# Side-chain replacements in a minibinder against UDP-4-amino-4,6-dideoxy-N-acetyl-beta-L-altrosamine N-acetyltransferase

The target was UDP-4-amino-4,6-dideoxy-N-acetyl-beta-L-altrosamine N-acetyltransferase from Campylobacterales.

Target sequence: MIQLHNFTTLDVSQKELILSWRNHPTVRKWMINDNEISLEEHLHFIDLLGTKTNSCYCLVQNESQYIGVINLTHIHNNSAELGIYANPDMRGVGSVLMTALIDYASTLGISHLVANVFITNVRAQKLYQKFEFTEIRRIESNKKKMMTLERKL

Starting minibinder sequence: MDKEEELKTLNQEEFDDFMDRQIFSGQGYGIKSIMKIAAKVAKKSPKVRKNFEKFLKENPLMKFYKKLL

Predicted starting complex, target first:
């Protein structure tokens, strides 16, 4: 059974857990901001999420295990940008996370998803392709080359 | 366009939107990074300083970043 826990409802131990995932080298290297995030900045970001209506971040639980994070940002006109990162101690959870994200987006009335991914992140590109995302452009952000993919739900 | 050059071209509404997009990116957190960049440009541009100070005033949770100026 999949459960979604909005970041704004997390307890301290859950907030620290997702920070440890976000800062793990195998996760962090794929972020536009690849610096370590301090606990202070992390807690501040979560507080700011409480003031937003067009962005949501969720901790994903499968049965008794926390398996990763999903997010939908810049929700506007049934469209949103997505993000996903897995618990770095687990393998093979990308498809479960993507399924949970797509289902959640559908409950919000979202019919168009956009993802930005580094050209070098082949694993994430394969996951998006598996879920019927298609490349629509290439962009550069902070001197790093990325592609934008989209899917209509 | 790099972020420093873009900031110099923005009116207040565009500045506020740009900051929000940097902070709530789908790939990650950007609060400290964008605040440092905005403060750097604000020190050299009265227009950006005005935009940044108003943004901070209207966003109390970010107000302490004014010290970067």
């Amino acid at each position: 059974m999949i459960q979604l826990h909005n970041f704004t409802t997390l307890d301290v131990s859950q907030k620290e857990l997702i920070l440890s995932w976000r800062n793990h080298p195998t996760v962090r290297k794929w972020m536009i901001n690849d610096n370590e995030i301090s606990l202070e900045e992390h807690l501040h970001f979560i507080d700011l999420l409480g003031t937003k209506t067009n962005s949501c971040y969720c901790l994903v639980q499968n049965e008794s295990q926390y398996i990763g994070v999903i997010n939908l940002t810049h929700i506007h006109n049934n469209s949103a940008e997505l993000g996903i990162y897995a618990n770095p101690d687990m393998r093979g959870v990308g498809s479960v996370l993507m399924t949970a994200l797509i289902d959640y987006a559908s409950t919000l009335g979202i019919s168009h998803l956009v993802a930005n991914v580094f050209i070098t992140n082949v694993r994430a590109q394969k996951l998006y392709q598996k879920f019927e995302f298609t490349e629509i452009r290439r962009i550069e952000s902070n001197k790093k080359k990325m592609m934008t993919l989209e899917r209509k739900l | 366009m790099d972020k420093e050059e873009e900031l110099k071209t923005l009116n207040q509404e565009e500045f506020d939107d740009f900051m929000d997009r940097q902070i709530f990116s789908g790939q990650g957190y950007g609060i400290k990074s964008i605040m440092k960049i905005a403060a750097k440009v604000a020190k050299k541009s009265p227009k950006v300083r005005k935009n940044f100070e108003k943004f901070l005033k209207e966003n109390p949770l970010m107000k302490f970043y004014k010290k970067l100026l």

All structures and binding outcomes described here were computed, and none was measured.

## S25Y+Q27M

S25Y+Q27M was predicted to impair binding relative to the starting design, which served as the reference. In the binder loop between helices 2 and 3, Ser25 had made a backbone hydrogen bond to target Tyr57, while Gln27 lay against target Ile32 and hydrogen-bonded to the Asn116 backbone. The variant could not be placed reliably. Added bulk at 25 or loss of the amide at 27 may have been responsible.

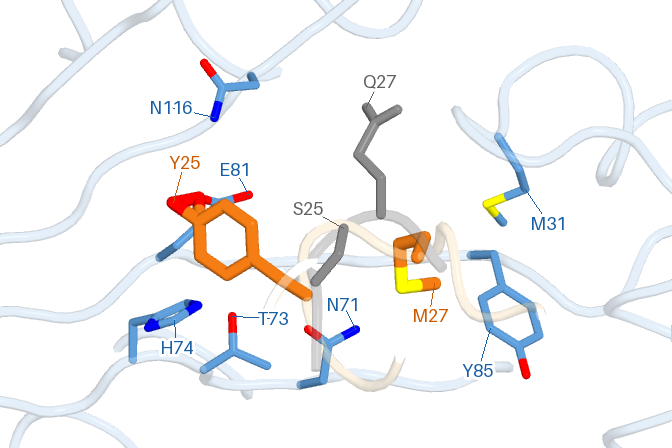
S25Y+Q27M near target Thr73, Glu81 and Asn116, with old side chains in gray, new ones in orange and target residues in blue. The close-ups each come from a single predicted structure, whose polar contacts are dashed; the text follows the consensus of the predictions, so the two can differ.

## F24Q

The F24Q design was predicted to bind much worse. Phe24, in binder helix 2, had nestled among target Phe45, Leu48, Leu49 and Lys52, with a backbone hydrogen bond to His74. No dependable binding mode emerged with glutamine, suggesting that a polar amide could not stand in for the ring on this largely hydrophobic patch.

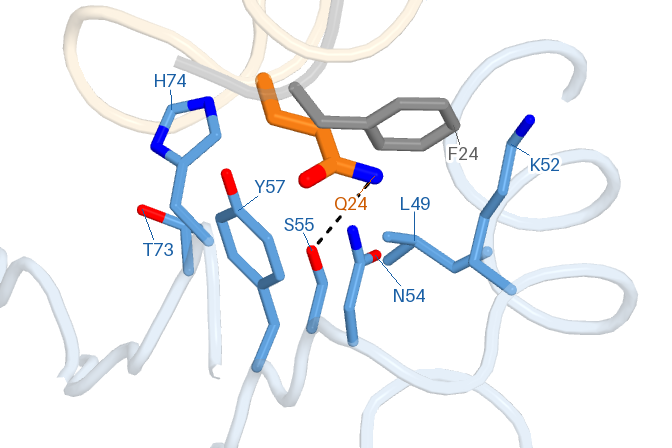
F24Q with target Leu49, Lys52, Tyr57 and His74.

## R21A+K32F

Predicted binding was worse with R21A+K32F. Arg21 of binder helix 2 had rested against target His74, and Lys32 of helix 3 had made a backbone hydrogen bond to target Glu41. The variant's placement was uncertain. Shortening the arginine or putting a hydrophobic ring beside an acidic residue could each have been unfavorable.

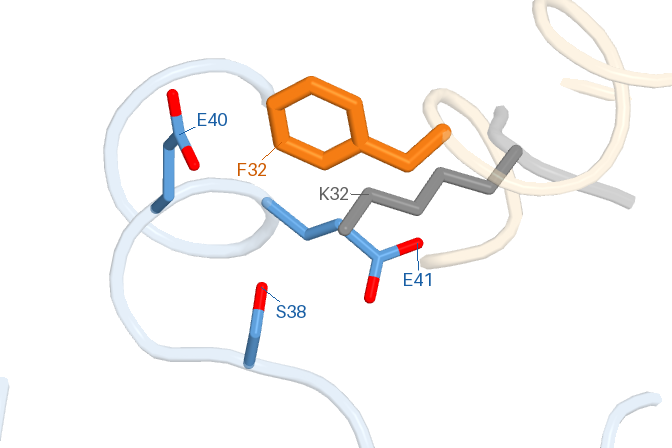
K32F beside target Ser38, Glu40 and Glu41.

## M62F

M62F left predicted binding about the same and was not retained. Met62, in binder helix 5, had contacted target Leu48, and phenylalanine reached His44 as well. Binder Ile31 gained a backbone hydrogen bond to target Glu41, but binder Leu61 lost contact with target Asp47, so gains and losses may have balanced.

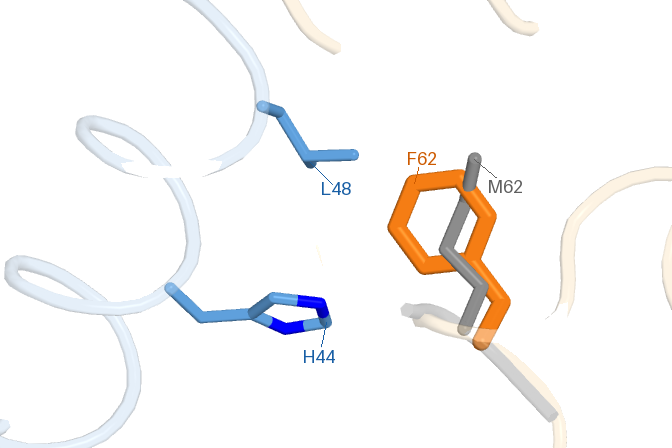
M62F with target His44 and Leu48.

## Q22P+Q27N

Q22P+Q27N was predicted to impair binding severely. Binder Gln22 had no persistent target contact, but proline lacks a backbone amide hydrogen and may have distorted helix 2. Asparagine at 27 kept the amide on a shorter side chain, perhaps too short to reach target Ile32 and Asn116. The complex was too uncertain to distinguish these explanations.

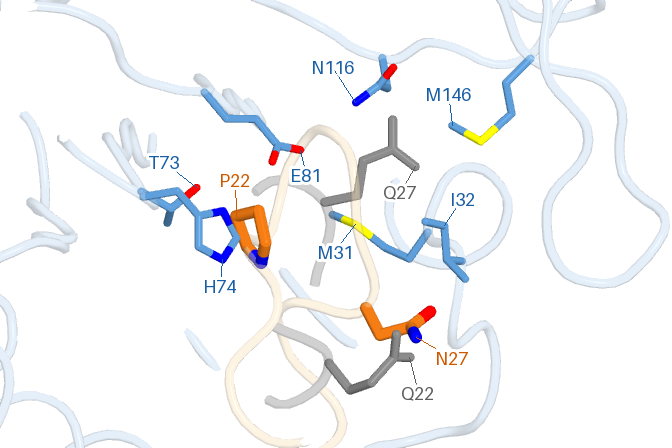
Q22P+Q27N laid onto the reference pose, with target Met31, Ile32, His74 and Asn116.

## A38T+M62L

A38T+M62L was predicted to improve binding and became the reference. Position 38, in binder helix 3, made no lasting target contact as either alanine or threonine, and Leu62 kept methionine's contact with target Leu48. Hydrogen bonds appeared between binder Asp20 and target His74 and between the binder Ile31 backbone and target Glu41. Leucine, being less flexible than methionine, may have steadied the interface, but its contribution was not isolated.

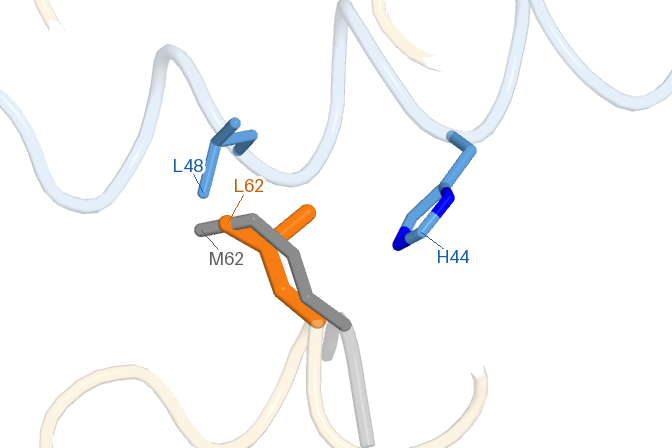
M62L with target His44 and Leu48.

## S33K

With S33K, the design was predicted to bind far better, and it took over as the reference. Ser33, in binder helix 3, had only grazed target Asn33 and Asn35, and lysine was similarly marginal near Asn142, so direct contacts did not explain the gain.

The neighboring segment rearranged, however. The backbone of binder Phe24 switched its hydrogen bond from target His74 to Tyr57, while the bonds from binder Ser25 to Tyr57 and binder Asp20 to His74 disappeared. Binder Gln27 gained contact with target Met31 and a hydrogen bond to Asn71. The benefit may therefore have come from a differently seated loop.

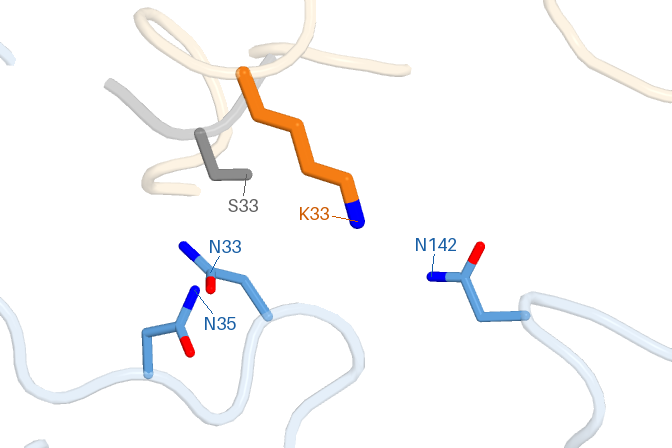
S33K with target Asn33, Asn35 and Asn142.

## R21Q+S25T

The R21Q+S25T design was predicted to bind far worse. In the reference, binder Arg21 lay against target His74, hydrogen-bonded to it and formed a salt bridge with Glu81, while binder Ser25 hydrogen-bonded to target Thr73. The variant had no well-defined position on the target. Glutamine could not supply the charge for the salt bridge, and threonine's extra methyl group may have crowded the loop.

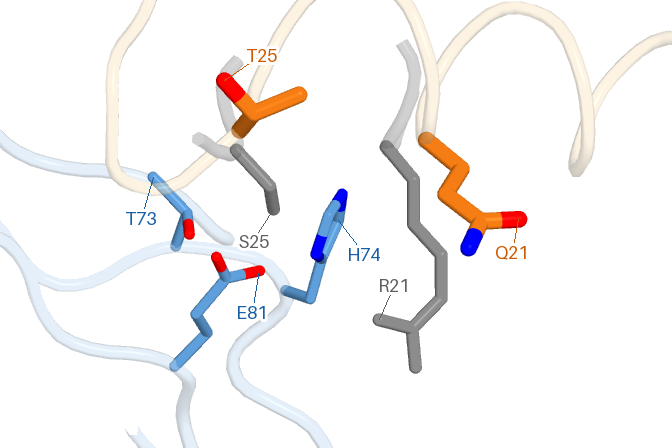
R21Q+S25T with target Thr73, His74 and Glu81.

## G26D

G26D was predicted to impair binding. Gly26, in the binder loop, had only brushed target Ile32, whereas aspartate contacted Ile32 and Asn33 and hydrogen-bonded to their backbone. Meanwhile, binder Gln27 lost its bond to the target Ile84 backbone, and binder Phe64 lost contact with target His44. The new contacts apparently did not repay the cost of adding a side chain, perhaps because the loop relied on glycine's small size or backbone freedom.

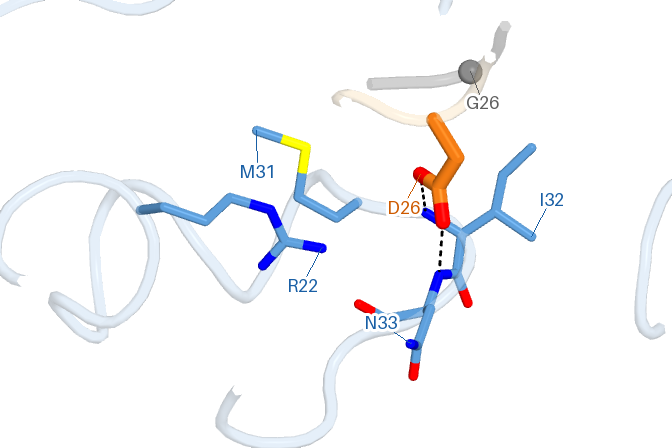
G26D with target Arg22, Met31, Ile32 and Asn33.

## D20T+S25Y

A large loss in predicted binding followed D20T+S25Y. Asp20, in binder helix 2, had hydrogen-bonded to target Asn54, and binder Ser25 to target Thr73. As with the earlier Tyr25 design, no reliable complex was obtained. This was consistent with limited room at 25, although removal of the Asp20 carboxylate could also have mattered.

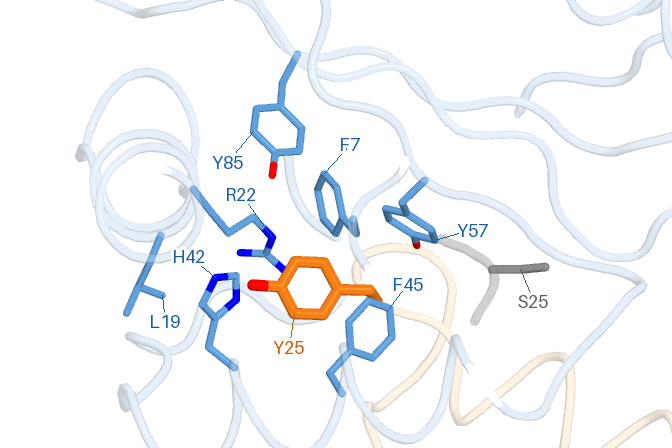
S25Y laid onto the reference pose, with target Arg22, His42, Phe45, Tyr57 and Tyr85.

## Y29Q+K32L

Y29Q+K32L was predicted to bind much worse than the reference. Tyr29, in the binder loop, had contacted target Arg22, Ile37, His42 and Phe45. Glutamine kept the hydrogen bonds to target Asn33 and His42 but lost the close contacts with Arg22 and His42. Binder Leu32 made a backbone hydrogen bond to target Glu41, which lysine had scarcely reached.

The loop also returned toward its starting arrangement, with binder Ser25 replacing Phe24 as the partner of target Tyr57, and binder Gln27 exchanging target Met31 and Asn71 for Ile32 and Asn116. This reversal may have undone the earlier gain, though either replacement could have caused it.

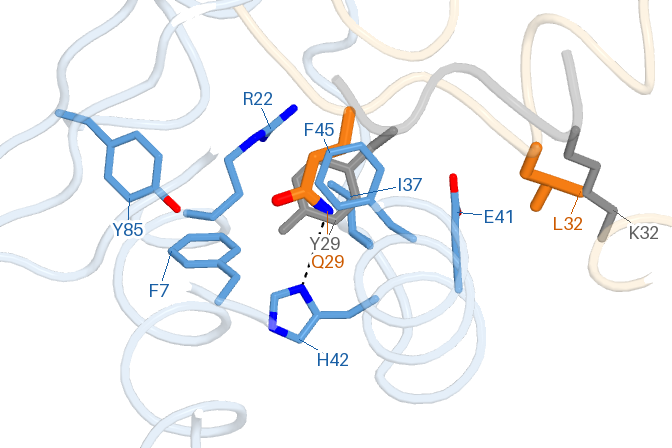
Y29Q+K32L with target Arg22, Ile37, Glu41, His42 and Phe45.

## K3I+F64K

K3I+F64K was predicted to improve binding greatly, and both replacements were carried into the reference. Lys3, in binder helix 1, had made glancing contact with target Asn142, and isoleucine had no stable partner. Phe64, in helix 5, had lain against target His44, whereas lysine only skirted His44 and Glu40.

Binder Gln27 shifted from target Asn71, Gly83 and Ile84 to lie against Ile32 and hydrogen-bond to the backbone of Trp30 and Ile32. This repositioning, or a positive charge near target Glu40, may have helped, but neither replacement could be credited alone.

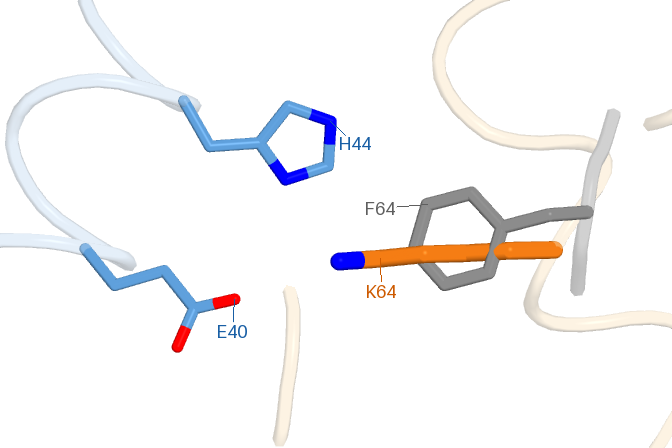
F64K with target Glu40 and His44.

## F24L+Y65S

The design carrying F24L+Y65S was predicted to bind worse. Binder Leu24 kept the contacts with target Lys52 and Ser55 and the backbone hydrogen bond to Tyr57, but lost Phe45, Leu48 and Leu49. Serine at 65, in binder helix 5, gave up tyrosine's slight contact with target His44, and binder Asn59 gained a hydrogen bond to target Lys52. Together with F24Q, this suggested that the hydrophobic patch needed the reach of the ring.

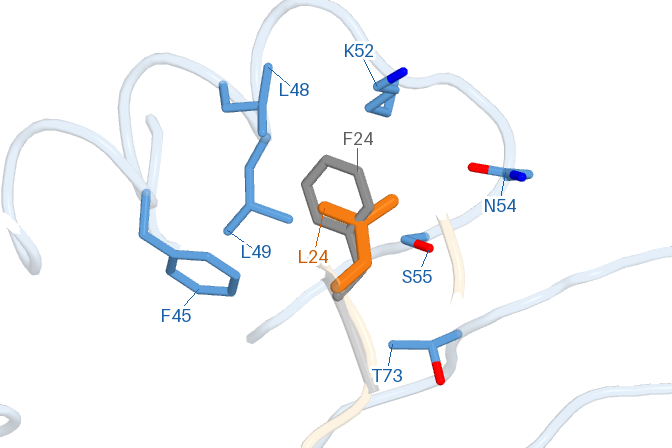
F24L with target Phe45, Leu48, Leu49, Lys52 and Ser55.

## D17N+L61M

D17N+L61M was predicted to impair binding substantially. Asp17, in binder helix 2, had contacted and hydrogen-bonded to target His74, and asparagine did neither. Met61, in helix 5, reproduced leucine's contacts with target His44, Asp47 and Leu48. Despite some new contacts elsewhere, hydrogen bonds were lost between binder Ser25 and target Glu81 and between binder Gly26 and target Tyr57. The pattern pointed to the missing carboxylate at 17, without excluding an effect of methionine.

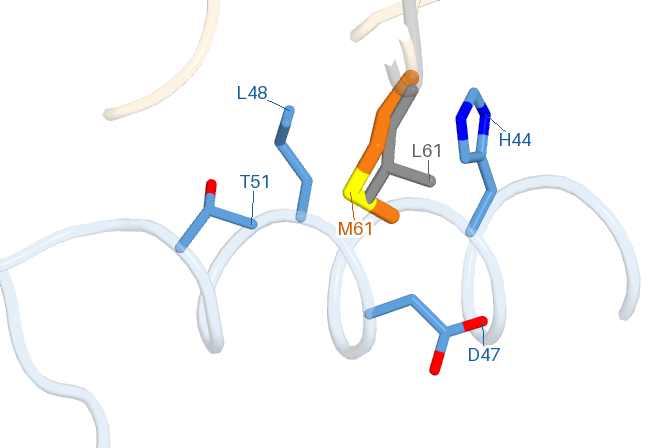
L61M with target His44, Asp47, Leu48 and Thr51.

## Y29M+G30A

Predicted binding fell sharply with Y29M+G30A. In this reference, binder Tyr29 lay against target Ile32 and Asn142 and made a backbone hydrogen bond to Asn33. Methionine only brushed Asn33 and Asn142, and binder Ala30, like glycine before it, remained peripheral. Binder Ser25 exchanged target Glu81 for Tyr57, and binder Gln27 lost its bond to the target Ile32 backbone. Removing the ring or restricting the backbone at 30 may have displaced the loop.

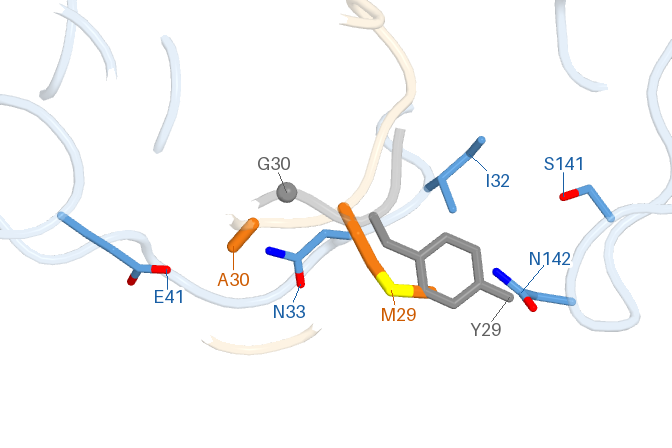
Y29M+G30A with target Ile32, Asn33, Glu41 and Asn142.

## Q27Y

On its own, Q27Y was predicted to impair binding greatly. Binder Gln27 had hydrogen-bonded to the backbone of target Trp30 and Ile32 and fitted against Met31, Ile32 and Met146. Tyrosine kept Met31, bonded to Ile32 through its backbone and reached target Tyr128, but lost Trp30 and Met146. Binder Tyr29 also lost contact with target Ile32. With the methionine and asparagine designs, this suggested that the site suited an amide at glutamine's length.

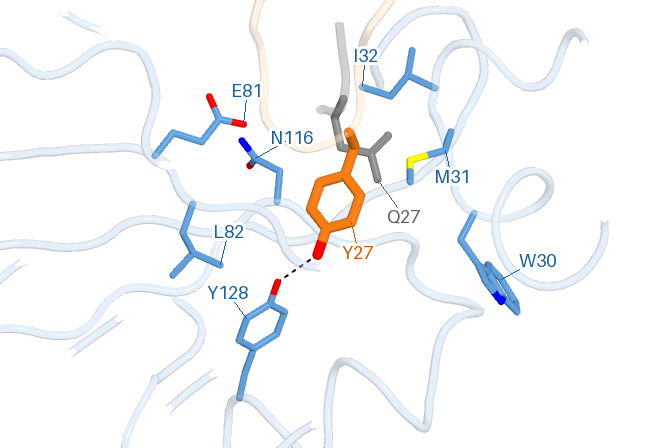
Q27Y with target Trp30, Met31, Ile32 and Tyr128.

## Y29H+K33Y

Y29H+K33Y was predicted to bind about as well as the reference, which was kept. Binder His29 stayed against target Ile32 but lost Asn142 and the hydrogen bond to Asn33. Binder Tyr33 lacked even lysine's faint contact with target Asn142. Unless the effects canceled, a smaller aromatic ring sufficed at 29, and a positive charge was not essential at 33.

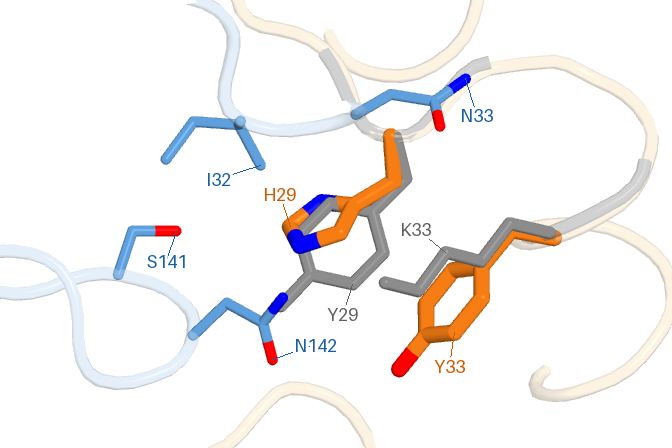
Y29H+K33Y with target Ile32, Asn33, Ser141 and Asn142.

## G26A+K33G

With G26A+K33G, the design was predicted to bind far worse. Binder Ala26 preserved glycine's backbone hydrogen bond to target Tyr57, and Gly33 made no sustained contact. Binder Arg21 gained a salt bridge with target Glu81, but binder Asp17, Phe24 and Ser25 lost interactions with target His74, Ser55 and Glu81, respectively. A side chain at 26 may again have strained the loop, or glycine at 33 may have loosened helix 3.

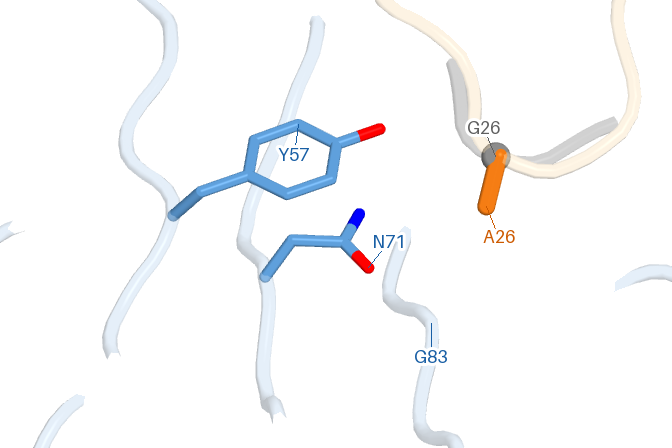
G26A with target Tyr57, Asn71 and Gly83.

## L62F

L62F was predicted to impair binding. Both side chains contacted target Leu48, and binder Asp17 lost its close contact with target His74, which offered no clear local explanation. Phenylalanine had earlier matched methionine, and the two results together suggested a preference for leucine at this position.

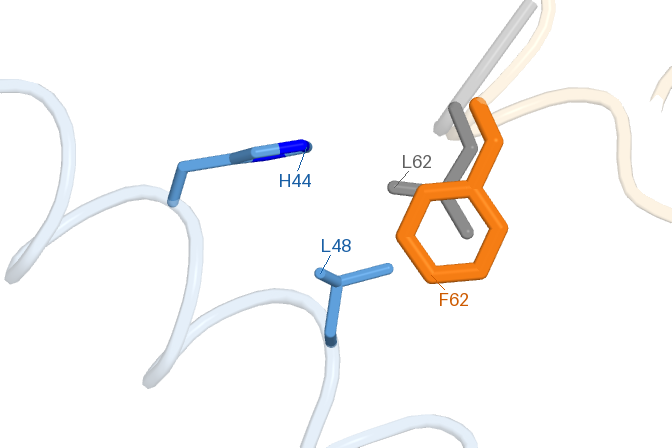
L62F with target His44 and Leu48.

## Final design and target preferences

The best design carried K3I+S33K+A38T+M62L+F64K. It was predicted to bind far better than the starting design, and its interface was modelled with confidence.

Final sequence: MDIEEELKTLNQEEFDDFMDRQIFSGQGYGIKKIMKITAKVAKKSPKVRKNFEKFLKENPLLKKYKKLL

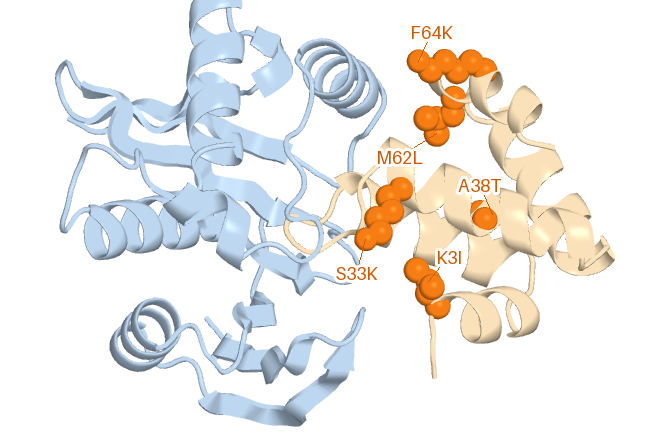
The final complex, with the target in pale blue, the binder in pale orange and side chains that differ from the start as orange spheres.

The predictions favored a hydrophobic contact with the target helix bearing Phe45, Leu48 and Leu49. Binder Phe24 was central to it, supported by Ile31, Leu61 and Leu62. Beside it, binder Asp17 and Arg21 engaged target His74, and binder Asp20 formed a salt bridge with target Lys52. Designs that neutralized these charges were predicted to bind worse, although each carried a second replacement.

In the binder loop, the predictions favored a small serine at 25 near target Glu81, glycine at 26 by target Tyr57, glutamine at 27 bonded to the backbone of target Trp30 and Ile32, and an aromatic ring at 29 against target Ile32. They argued against a smaller or polar residue at 24, added bulk at 25 to 27 and phenylalanine in place of Leu62. Proline at 22 and glycine at 33, both in helices, were also suspect, though neither was tested alone.

The largest predicted gains came from S33K and K3I+F64K, at the margins of the interface, and both coincided with a shift in the loop's contacts. The predictions thus favored keeping the central side chains and varying the positions around them.